# Antibody Fv designs against a Bacillota ubiquitin Mut7-C domain protein

The target was a ubiquitin Mut7-C domain-containing protein from Bacillota, or possibly one domain of it. Its site combined helix, strand and loop, with hydrophobic and charged side chains close together.

Target sequence: MLITIELKGQLIWCVDKKKTIPIETFEGNLKDLIILLRLPESEIGMILVNQKKEPLSYCVKDNDHIIIVPVVGGG

Starting Fv: VH: QVQLQQSAAELARPGASVKMSCKASGYTFTKFEMHWVKQRPGQGLEWIGYIDPGNGDTEYNQNFKDKTTLTADKSSSTAYMQLNSLTSEDSAVYYCARSLPLQPLDYWGQGTLVTVSA VL: DIVLTQSPASLAVSLGQRATISCRASESDSDGSFTIFNWFQQTPGQPPKLLIYGVMFLKSGVPARFSGSGSGTDFSLNIHPMEEDDTAMYFCQQYRGNIYTFGGGTKLEIK

Predicted structure:
């Protein structure tokens, strides 16, 4: 399975400032994916899979392009 | 069917150099880092370093920085490791293994045995 | 430098019982570096084989009797139930700060 992860904003700091991460070995849902990437769930505003917002229960599929967007600041 | 085929065993004298190869097939060579790992008989694994064949970038374990040189040839999908100034402590099996950045070493070659003897 | 200390160095387990292998990192990720923690199996005369990646995720094709856990500096590999095919060397491995480090290994065998 080959997928592409794109991190927005401050989330890149959680993964050594990598903006785009290709992944081949992964199997699981979006919750498993953010755990693998050590992304704190509280910092994630939404996740887009192929331009569509998906819940953490979404099962990742081959060739998915996943964009992880951080929470918007309070105010 | 990812495969990493390593070159034959080497017998060398102290002070010499050897250059071994790791030929990749079954995947796009330039999309994966190629790592090298040392294992002395009955010992654990030591990470040597990696090369990104797409752009030639390398990273080395500090302990191997003066010992080794990593190169890659895109046209033959082959990575190389040269060991310099051999001593008996360099006698080991050397593995190549691939990964995507930040990903595990998911496929390994069969190993190349280097024996250094006077 | 990061050191991974595996314990025990050798372990004998009866068929059907639980084997637990521990790995401790000498430093935490206090500098904010991204870390990845993996487990490898190696049978004699063979290269290492990936079992678990990212602490707890099984590589495709690895039996569900293998599991991983841990956080911070302390990580574990569990095998339950122990089977004959599980006799091998096991290595933990950490990626941190562009550096890859392996543990010293644990020999697992049937009691």
């Amino acid at each position: 399975m080959l997928i592409t992860i794109e991190l927005k904003g401050q989330l890149i700091w959680c993964v050594d400032k990598k903006k785009t991460i290709p992944i081949e070995t992964f199997e699981g849902n979006l919750k498993d994916l953010i755990i693998l990437l050590r992304l704190p769930e509280s910092e994630i505003g939404m996740i887009l899979v192929n331009q569509k917002k998906e819940p953490l229960s979404y099962c990742v599929k081959d060739n998915d392009h996943i964009i992880i967007v951080p929470v918007v600041g309070g105010g | 069917q990812v495969q990493l085929q390593q070159s034959a065993a080497e017998l060398a004298r102290p002070g010499a150099s050897v250059k071994m190869s790791c030929k990749a097939s079954g995947y796009t060579f330039t999309k994966f880092e190629m790592h090298w790992v040392k294992q002395r008989p009955g010992q654990g694994l030591e990470w040597i370093g990696y090369i990104d064949p797409g752009n030639g970038d390398t990273e080395y374990n500090q302990n191997f920085k003066d010992k080794t040189t990593l190169t890659a040839d895109k046209s033959s999908s082959t990575a190389y490791m040269q060991l310099n100034s051999l001593t008996s402590e360099d006698s080991a099996v050397y593995y190549c293994a691939r990964s995507l950045p930040l990903q595990p070493l998911d496929y390994w070659g069969q190993g190349t045995l280097v024996t250094v003897s006077a | 430098d990061i050191v991974l200390t595996q314990s025990p160095a050798s372990l004998a387990v009866s068929l059907g019982q639980r084997a637990t292998i521990s790995c401790r990192a000498s430093e935490s990720d206090s500098d904010g570096s991204f870390t990845i923690f993996n487990w490898f199996q190696q049978t004699p005369g063979q290269p290492p084989k990936l079992l678990i990646y990212g602490v707890m995720f099984l590589k495709s094709g690895v039996p569900a009797r293998f599991s991983g856990s841990g956080s911070g500096t302390d990580f574990s590999l569990n095998i339950h139930p122990m089977e004959e095919d599980d006799t091998a060397m096991y290595f933990c491995q950490q990626y941190r700060g562009n550096i890859y480090t392996f543990g010293g290994g644990t020999k697992l065998e049937i009691k």

The site took in target residues Trp13 to Asp16, Lys18, Ile21 to Glu27, Asp32 and Ile35 to Arg38. Binder residues carry H: (heavy chain) or L: (light chain), and unprefixed residues belong to the target. Numbering is sequential along each chain, not by an antibody scheme.

All structures and effects on binding came from computation, and none from experiment. Each design made one swap in the incumbent, the best design up to that point. The first incumbent was the starting Fv, which could not be placed reliably on the target.

## Design 1: L:p.Asp31Gly

This swap in CDR-L1 was expected to reduce affinity. It removed a negative charge and probably loosened the loop, but neither version had a dependable pose, so contacts could not explain the result.

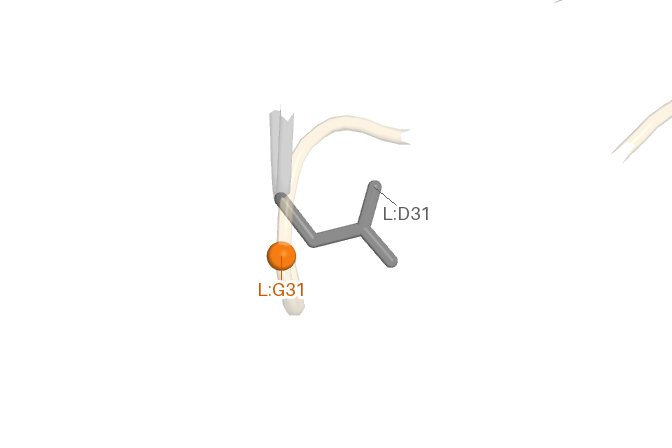
L:p.Asp31Gly with no target residue near enough to draw, in the close-up colours of gray for the old side chain, orange for the new and blue for the target. In every panel, a dashed line is a polar contact in that particular model; only those that persist from model to model count as bonds in the text.

## Design 2: L:p.Thr35Glu

With glutamate at this CDR-L1 position, the Fv was expected to be a weaker binder. A small polar side chain became long and acidic. The placement stayed uncertain, leaving the cause unknown, and the starting Fv remained the incumbent.

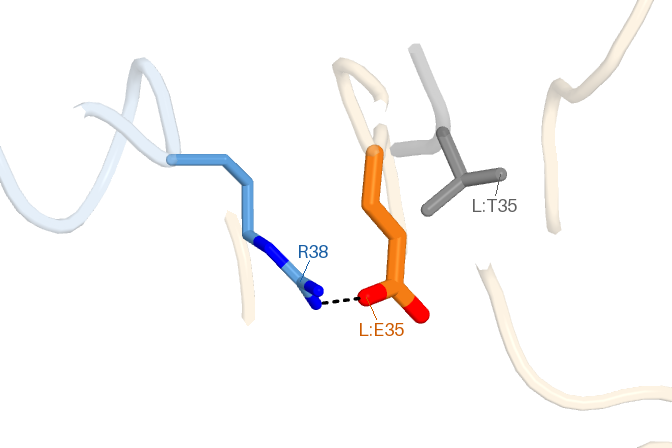
L:p.Thr35Glu beside target Arg38.

## Design 3: L:p.Ile36Met

Methionine here in CDR-L1 was expected to enhance affinity greatly. The Fv now took up a well-defined pose, with L:Met36 resting against target Leu36. Isoleucine branches next to the backbone, and the more flexible methionine may have fitted this surface more easily. This design became the incumbent.

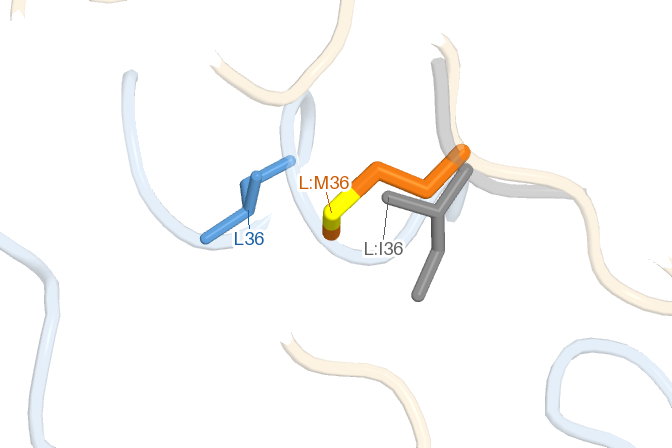
L:p.Ile36Met beside target Leu36.

## Design 4: L:p.Phe34Leu

The leucine variant was expected to be a much weaker binder. In CDR-L1, L:Phe34 had lain against Val15, Leu37 and Arg38 while its backbone hydrogen-bonded to Asp16. With leucine the pose became unreliable, suggesting that hydrophobicity alone could not replace the broad, flat ring.

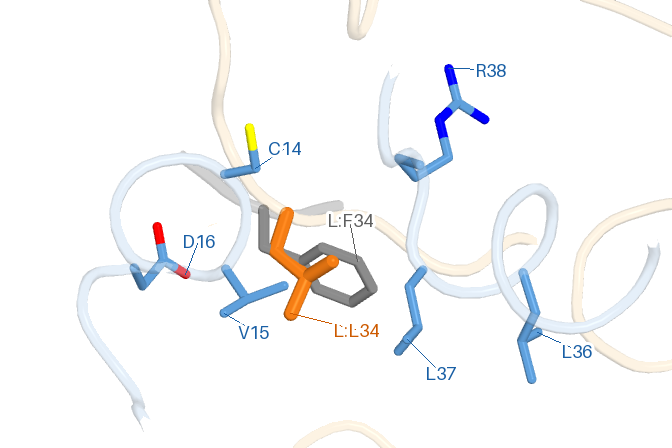
L:p.Phe34Leu among target Val15, Asp16, Leu37 and Arg38.

## Design 5: L:p.Phe34Tyr

Tyrosine was expected to leave affinity about the same. It preserved the contacts with Val15, Leu37 and Arg38 and the backbone bond to Asp16, and added a hydrogen bond to the backbone of target Leu36. That bond may only have repaid the cost of taking the hydroxyl out of water. The incumbent kept L:Phe34.

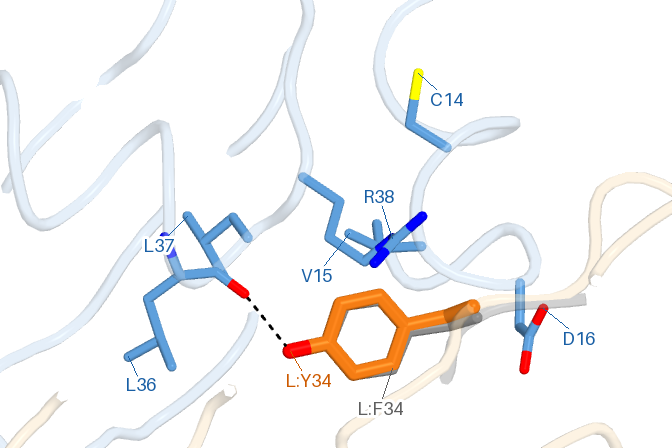
L:p.Phe34Tyr among target Val15, Asp16, Leu36, Leu37 and Arg38.

## Design 6: L:p.Phe34Asp

A large reduction in affinity was expected from aspartate. The ring's contacts gave way to an uncertain pose. Although Arg38 offered a possible charge partner, a short carboxylate was probably ill suited to covering Val15 and Leu37, especially near the acidic Asp16.

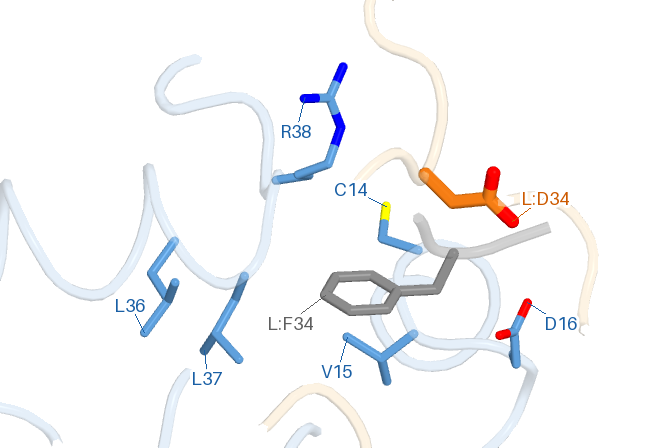
L:p.Phe34Asp among target Val15, Asp16, Leu37 and Arg38.

## Design 7: L:p.Phe57Ser

Serine at this CDR-L2 position was expected to make a far weaker binder. L:Phe57 had covered the helical residues Asp32, Ile35 and Leu36, and without it the Fv had no settled placement. A small polar side chain presumably left that largely nonpolar patch bare.

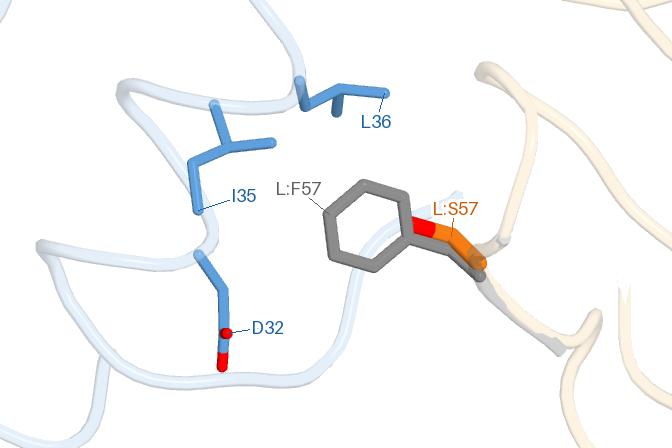
L:p.Phe57Ser, with the variant overlaid on the earlier design's pose, near target Asp32, Ile35 and Leu36.

## Design 8: L:p.Phe34Val

This swap was expected to reduce affinity sharply. The pose again became unreliable, with valine probably too short to span Val15, Leu37 and Arg38. Of the residues tried at L:34, only the aromatic ones supported the modelled interface.

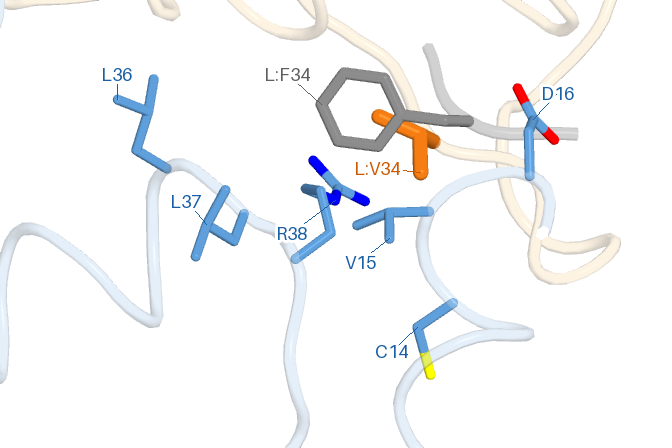
L:p.Phe34Val among target Val15, Asp16, Leu37 and Arg38.

## Design 9: L:p.Tyr95Glu

Glutamate here in CDR-L3 was expected to give a weaker binder. L:Tyr95 had only grazed Asp16, and its replacement made no lasting contact with the target. So small a contact hardly explained the loss, though repulsion from Asp16 or poorer support for neighbouring loops may have contributed. Design 3 remained the incumbent.

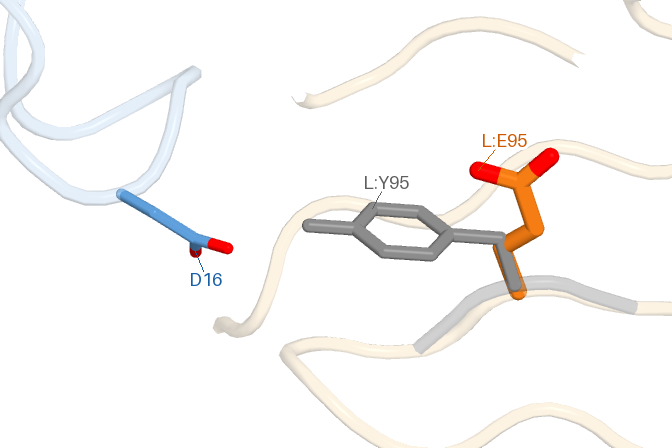
L:p.Tyr95Glu near target Asp16.

## Design 10: H:p.Asp106Thr

With this CDR-H3 swap, the Fv was expected to be a much stronger binder. H:Asp106 had hydrogen-bonded to Thr25, but its negative charge sat close to that of Glu24. Threonine kept the bond and shed the charge, so relief of repulsion was the likely benefit.

Elsewhere, L:Tyr53 gained a hydrogen bond to the Glu27 backbone, and H:Leu100 lost contact with Ile23. This design, which also carried L:Met36, became the incumbent.

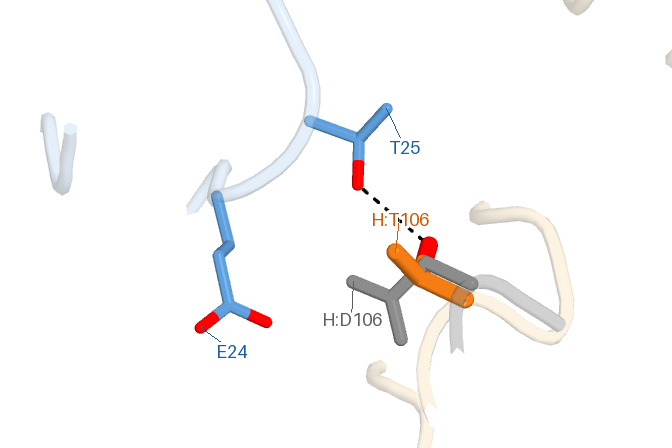
H:p.Asp106Thr beside target Glu24 and Thr25.

## Design 11: L:p.Tyr53Ile

Isoleucine at this framework position was expected to reduce affinity. L:Tyr53 had pressed against Thr25, Phe26 and Leu36 and bonded to the Glu27 backbone, whereas isoleucine merely brushed Thr25 and Leu36.

H:Pro104 and H:Thr106 also lost their contacts with Thr25, and the salt bridge from L:Asp29 to Arg38 broke. New contacts from H:Leu100 to Ile23 and from L:Ser60 to Glu27 apparently did not compensate.

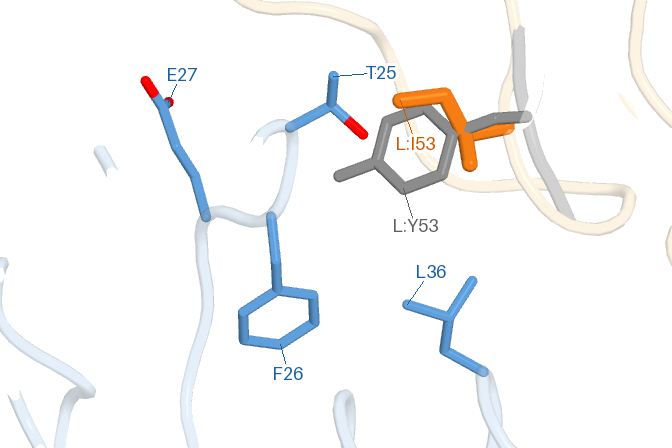
L:p.Tyr53Ile among target Thr25, Phe26, Glu27 and Leu36.

## Design 12: H:p.Arg98Leu

A far weaker binder was expected from this swap at the base of CDR-H3. H:Arg98 had formed a salt bridge with Glu24, while leucine found no stable partner on the target.

Nearby contacts shifted too. H:Leu100 moved from Pro22 to Ile23, and H:Phe32 and H:Pro101 met Pro22. H:Leu102 left Lys18, and H:Gln103 lost its bond to the Pro22 backbone. The arginine thus seemed both to balance Glu24 and to help position the loop.

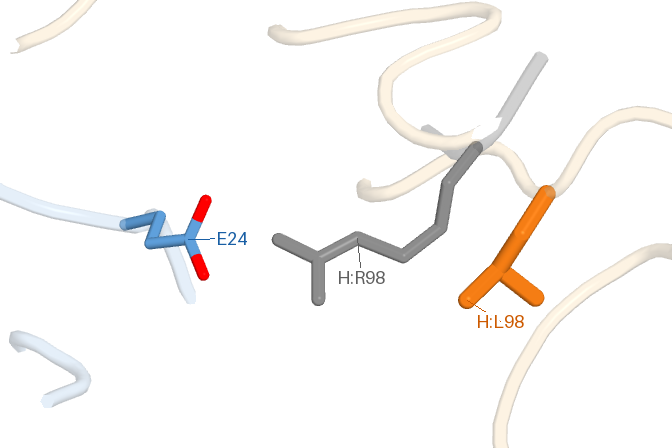
H:p.Arg98Leu near target Glu24.

## Design 13: L:p.Tyr53Phe

The phenylalanine variant was expected to be a weaker binder. Its ring still met Thr25 and Leu36, but the Glu27 backbone bond and the Phe26 contact were gone. H:Pro104 and H:Thr106 again lost hold of Thr25. Since only the hydroxyl had been removed, that group probably helped keep this target loop seated against both chains.

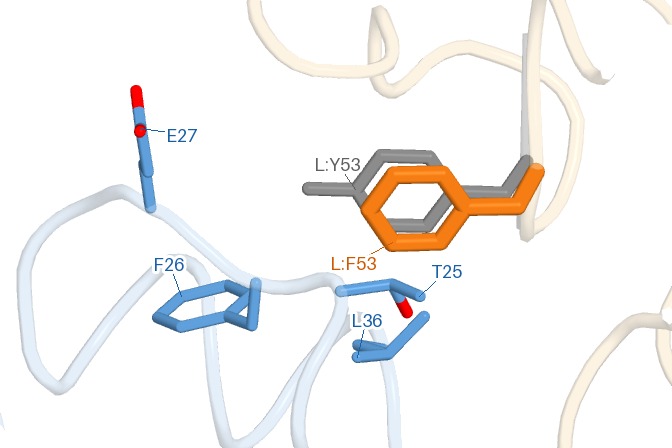
L:p.Tyr53Phe among target Thr25, Phe26, Glu27 and Leu36.

## Design 14: L:p.Met36Gln

Little change in affinity was expected from glutamine. It touched target Leu36 more lightly than methionine had, while H:Leu100 gained Ile23 and H:Leu102 lost Lys18. Glutamine is polar but shares methionine's unbranched stem, so shape may have mattered more here than hydrophobic contact. The incumbent kept L:Met36.

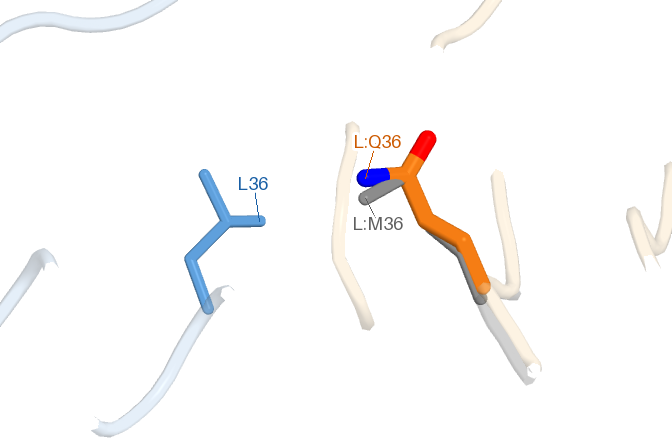
L:p.Met36Gln beside target Leu36.

## Design 15: L:p.Ser60Thr

This CDR-L2 variant was expected to bind about as well as the incumbent. Serine had made marginal contact with Glu27, and threonine hydrogen-bonded to it. Such a bond may be worth little where water competes for both partners. The swap was not carried forward.

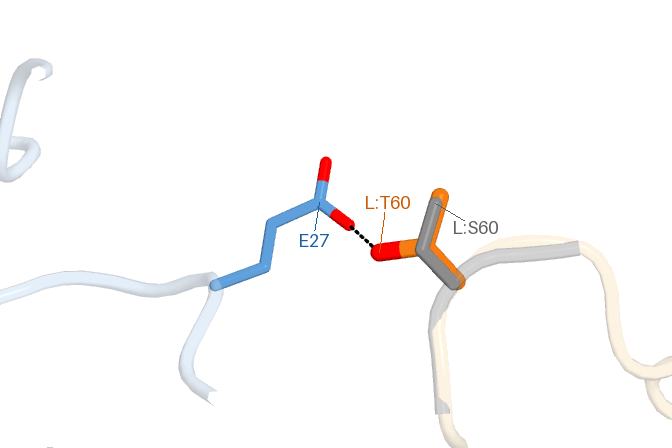
L:p.Ser60Thr beside target Glu27.

## Design 16: L:p.Tyr53Ser

Serine was expected to reduce affinity. Of the tyrosine's contacts, only a faint one with Leu36 survived, and H:Pro104, H:Thr106 and L:Lys59 all lost contact with Thr25. Serine's hydroxyl evidently could not reach the Glu27 backbone from so short a side chain. The incumbent stood.

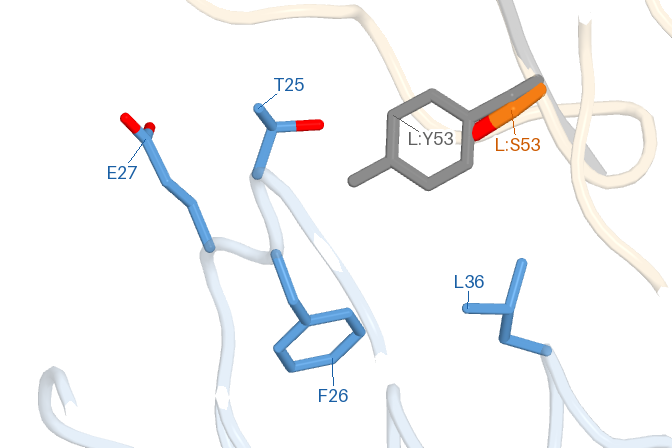
L:p.Tyr53Ser among target Thr25, Phe26, Glu27 and Leu36.

## The final design: L:p.Ile36Met/H:p.Asp106Thr

Design 10 was the best overall. It had a confidently modelled interface and was expected to be a far stronger binder than the starting Fv.

Final sequence: VH: QVQLQQSAAELARPGASVKMSCKASGYTFTKFEMHWVKQRPGQGLEWIGYIDPGNGDTEYNQNFKDKTTLTADKSSSTAYMQLNSLTSEDSAVYYCARSLPLQPLTYWGQGTLVTVSA VL: DIVLTQSPASLAVSLGQRATISCRASESDSDGSFTMFNWFQQTPGQPPKLLIYGVMFLKSGVPARFSGSGSGTDFSLNIHPMEEDDTAMYFCQQYRGNIYTFGGGTKLEIK

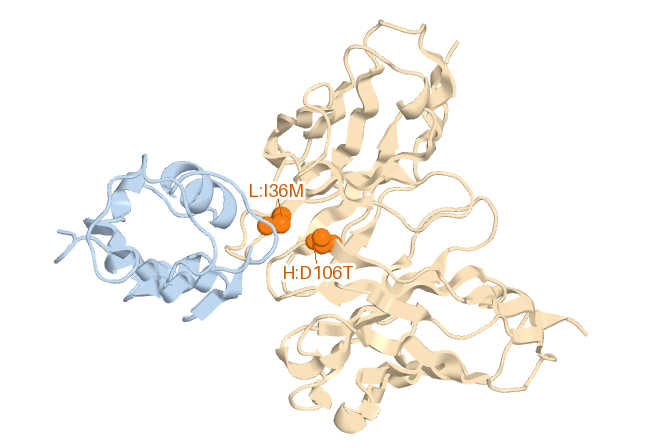
The whole final complex, with the target pale blue, the binder pale orange and the side chains that differ from the start as orange spheres.

## What this target wanted from a binder

The predictions favored three aromatic side chains on the light chain. L:34 needed phenylalanine or tyrosine over Val15, Leu37 and Arg38. L:57 did far better with phenylalanine than serine on the helix at Ile35 and Leu36. L:53 needed tyrosine, with a ring for Thr25, Phe26 and Leu36 and a hydroxyl for the Glu27 backbone. At L:36, methionine was preferred to isoleucine, and glutamine served about as well as methionine.

On the heavy chain, the predictions favored complementing the charge of Glu24, with arginine at H:98 for the salt bridge and neutral threonine at H:106 for the bond to Thr25. H:Leu100 and H:Leu102 to H:Pro104 covered the adjoining surface, and L:Asp29 and L:Thr35 engaged Arg38, though of these only L:35 was varied, before a pose had emerged.

The changes to avoid were shrinking the aromatic anchors, removing H:Arg98, placing an acid at H:106, L:34, L:35 or L:95, and putting glycine at L:31. Extra hydrogen bonds from L:34 or L:60 brought no clear gain in predicted affinity.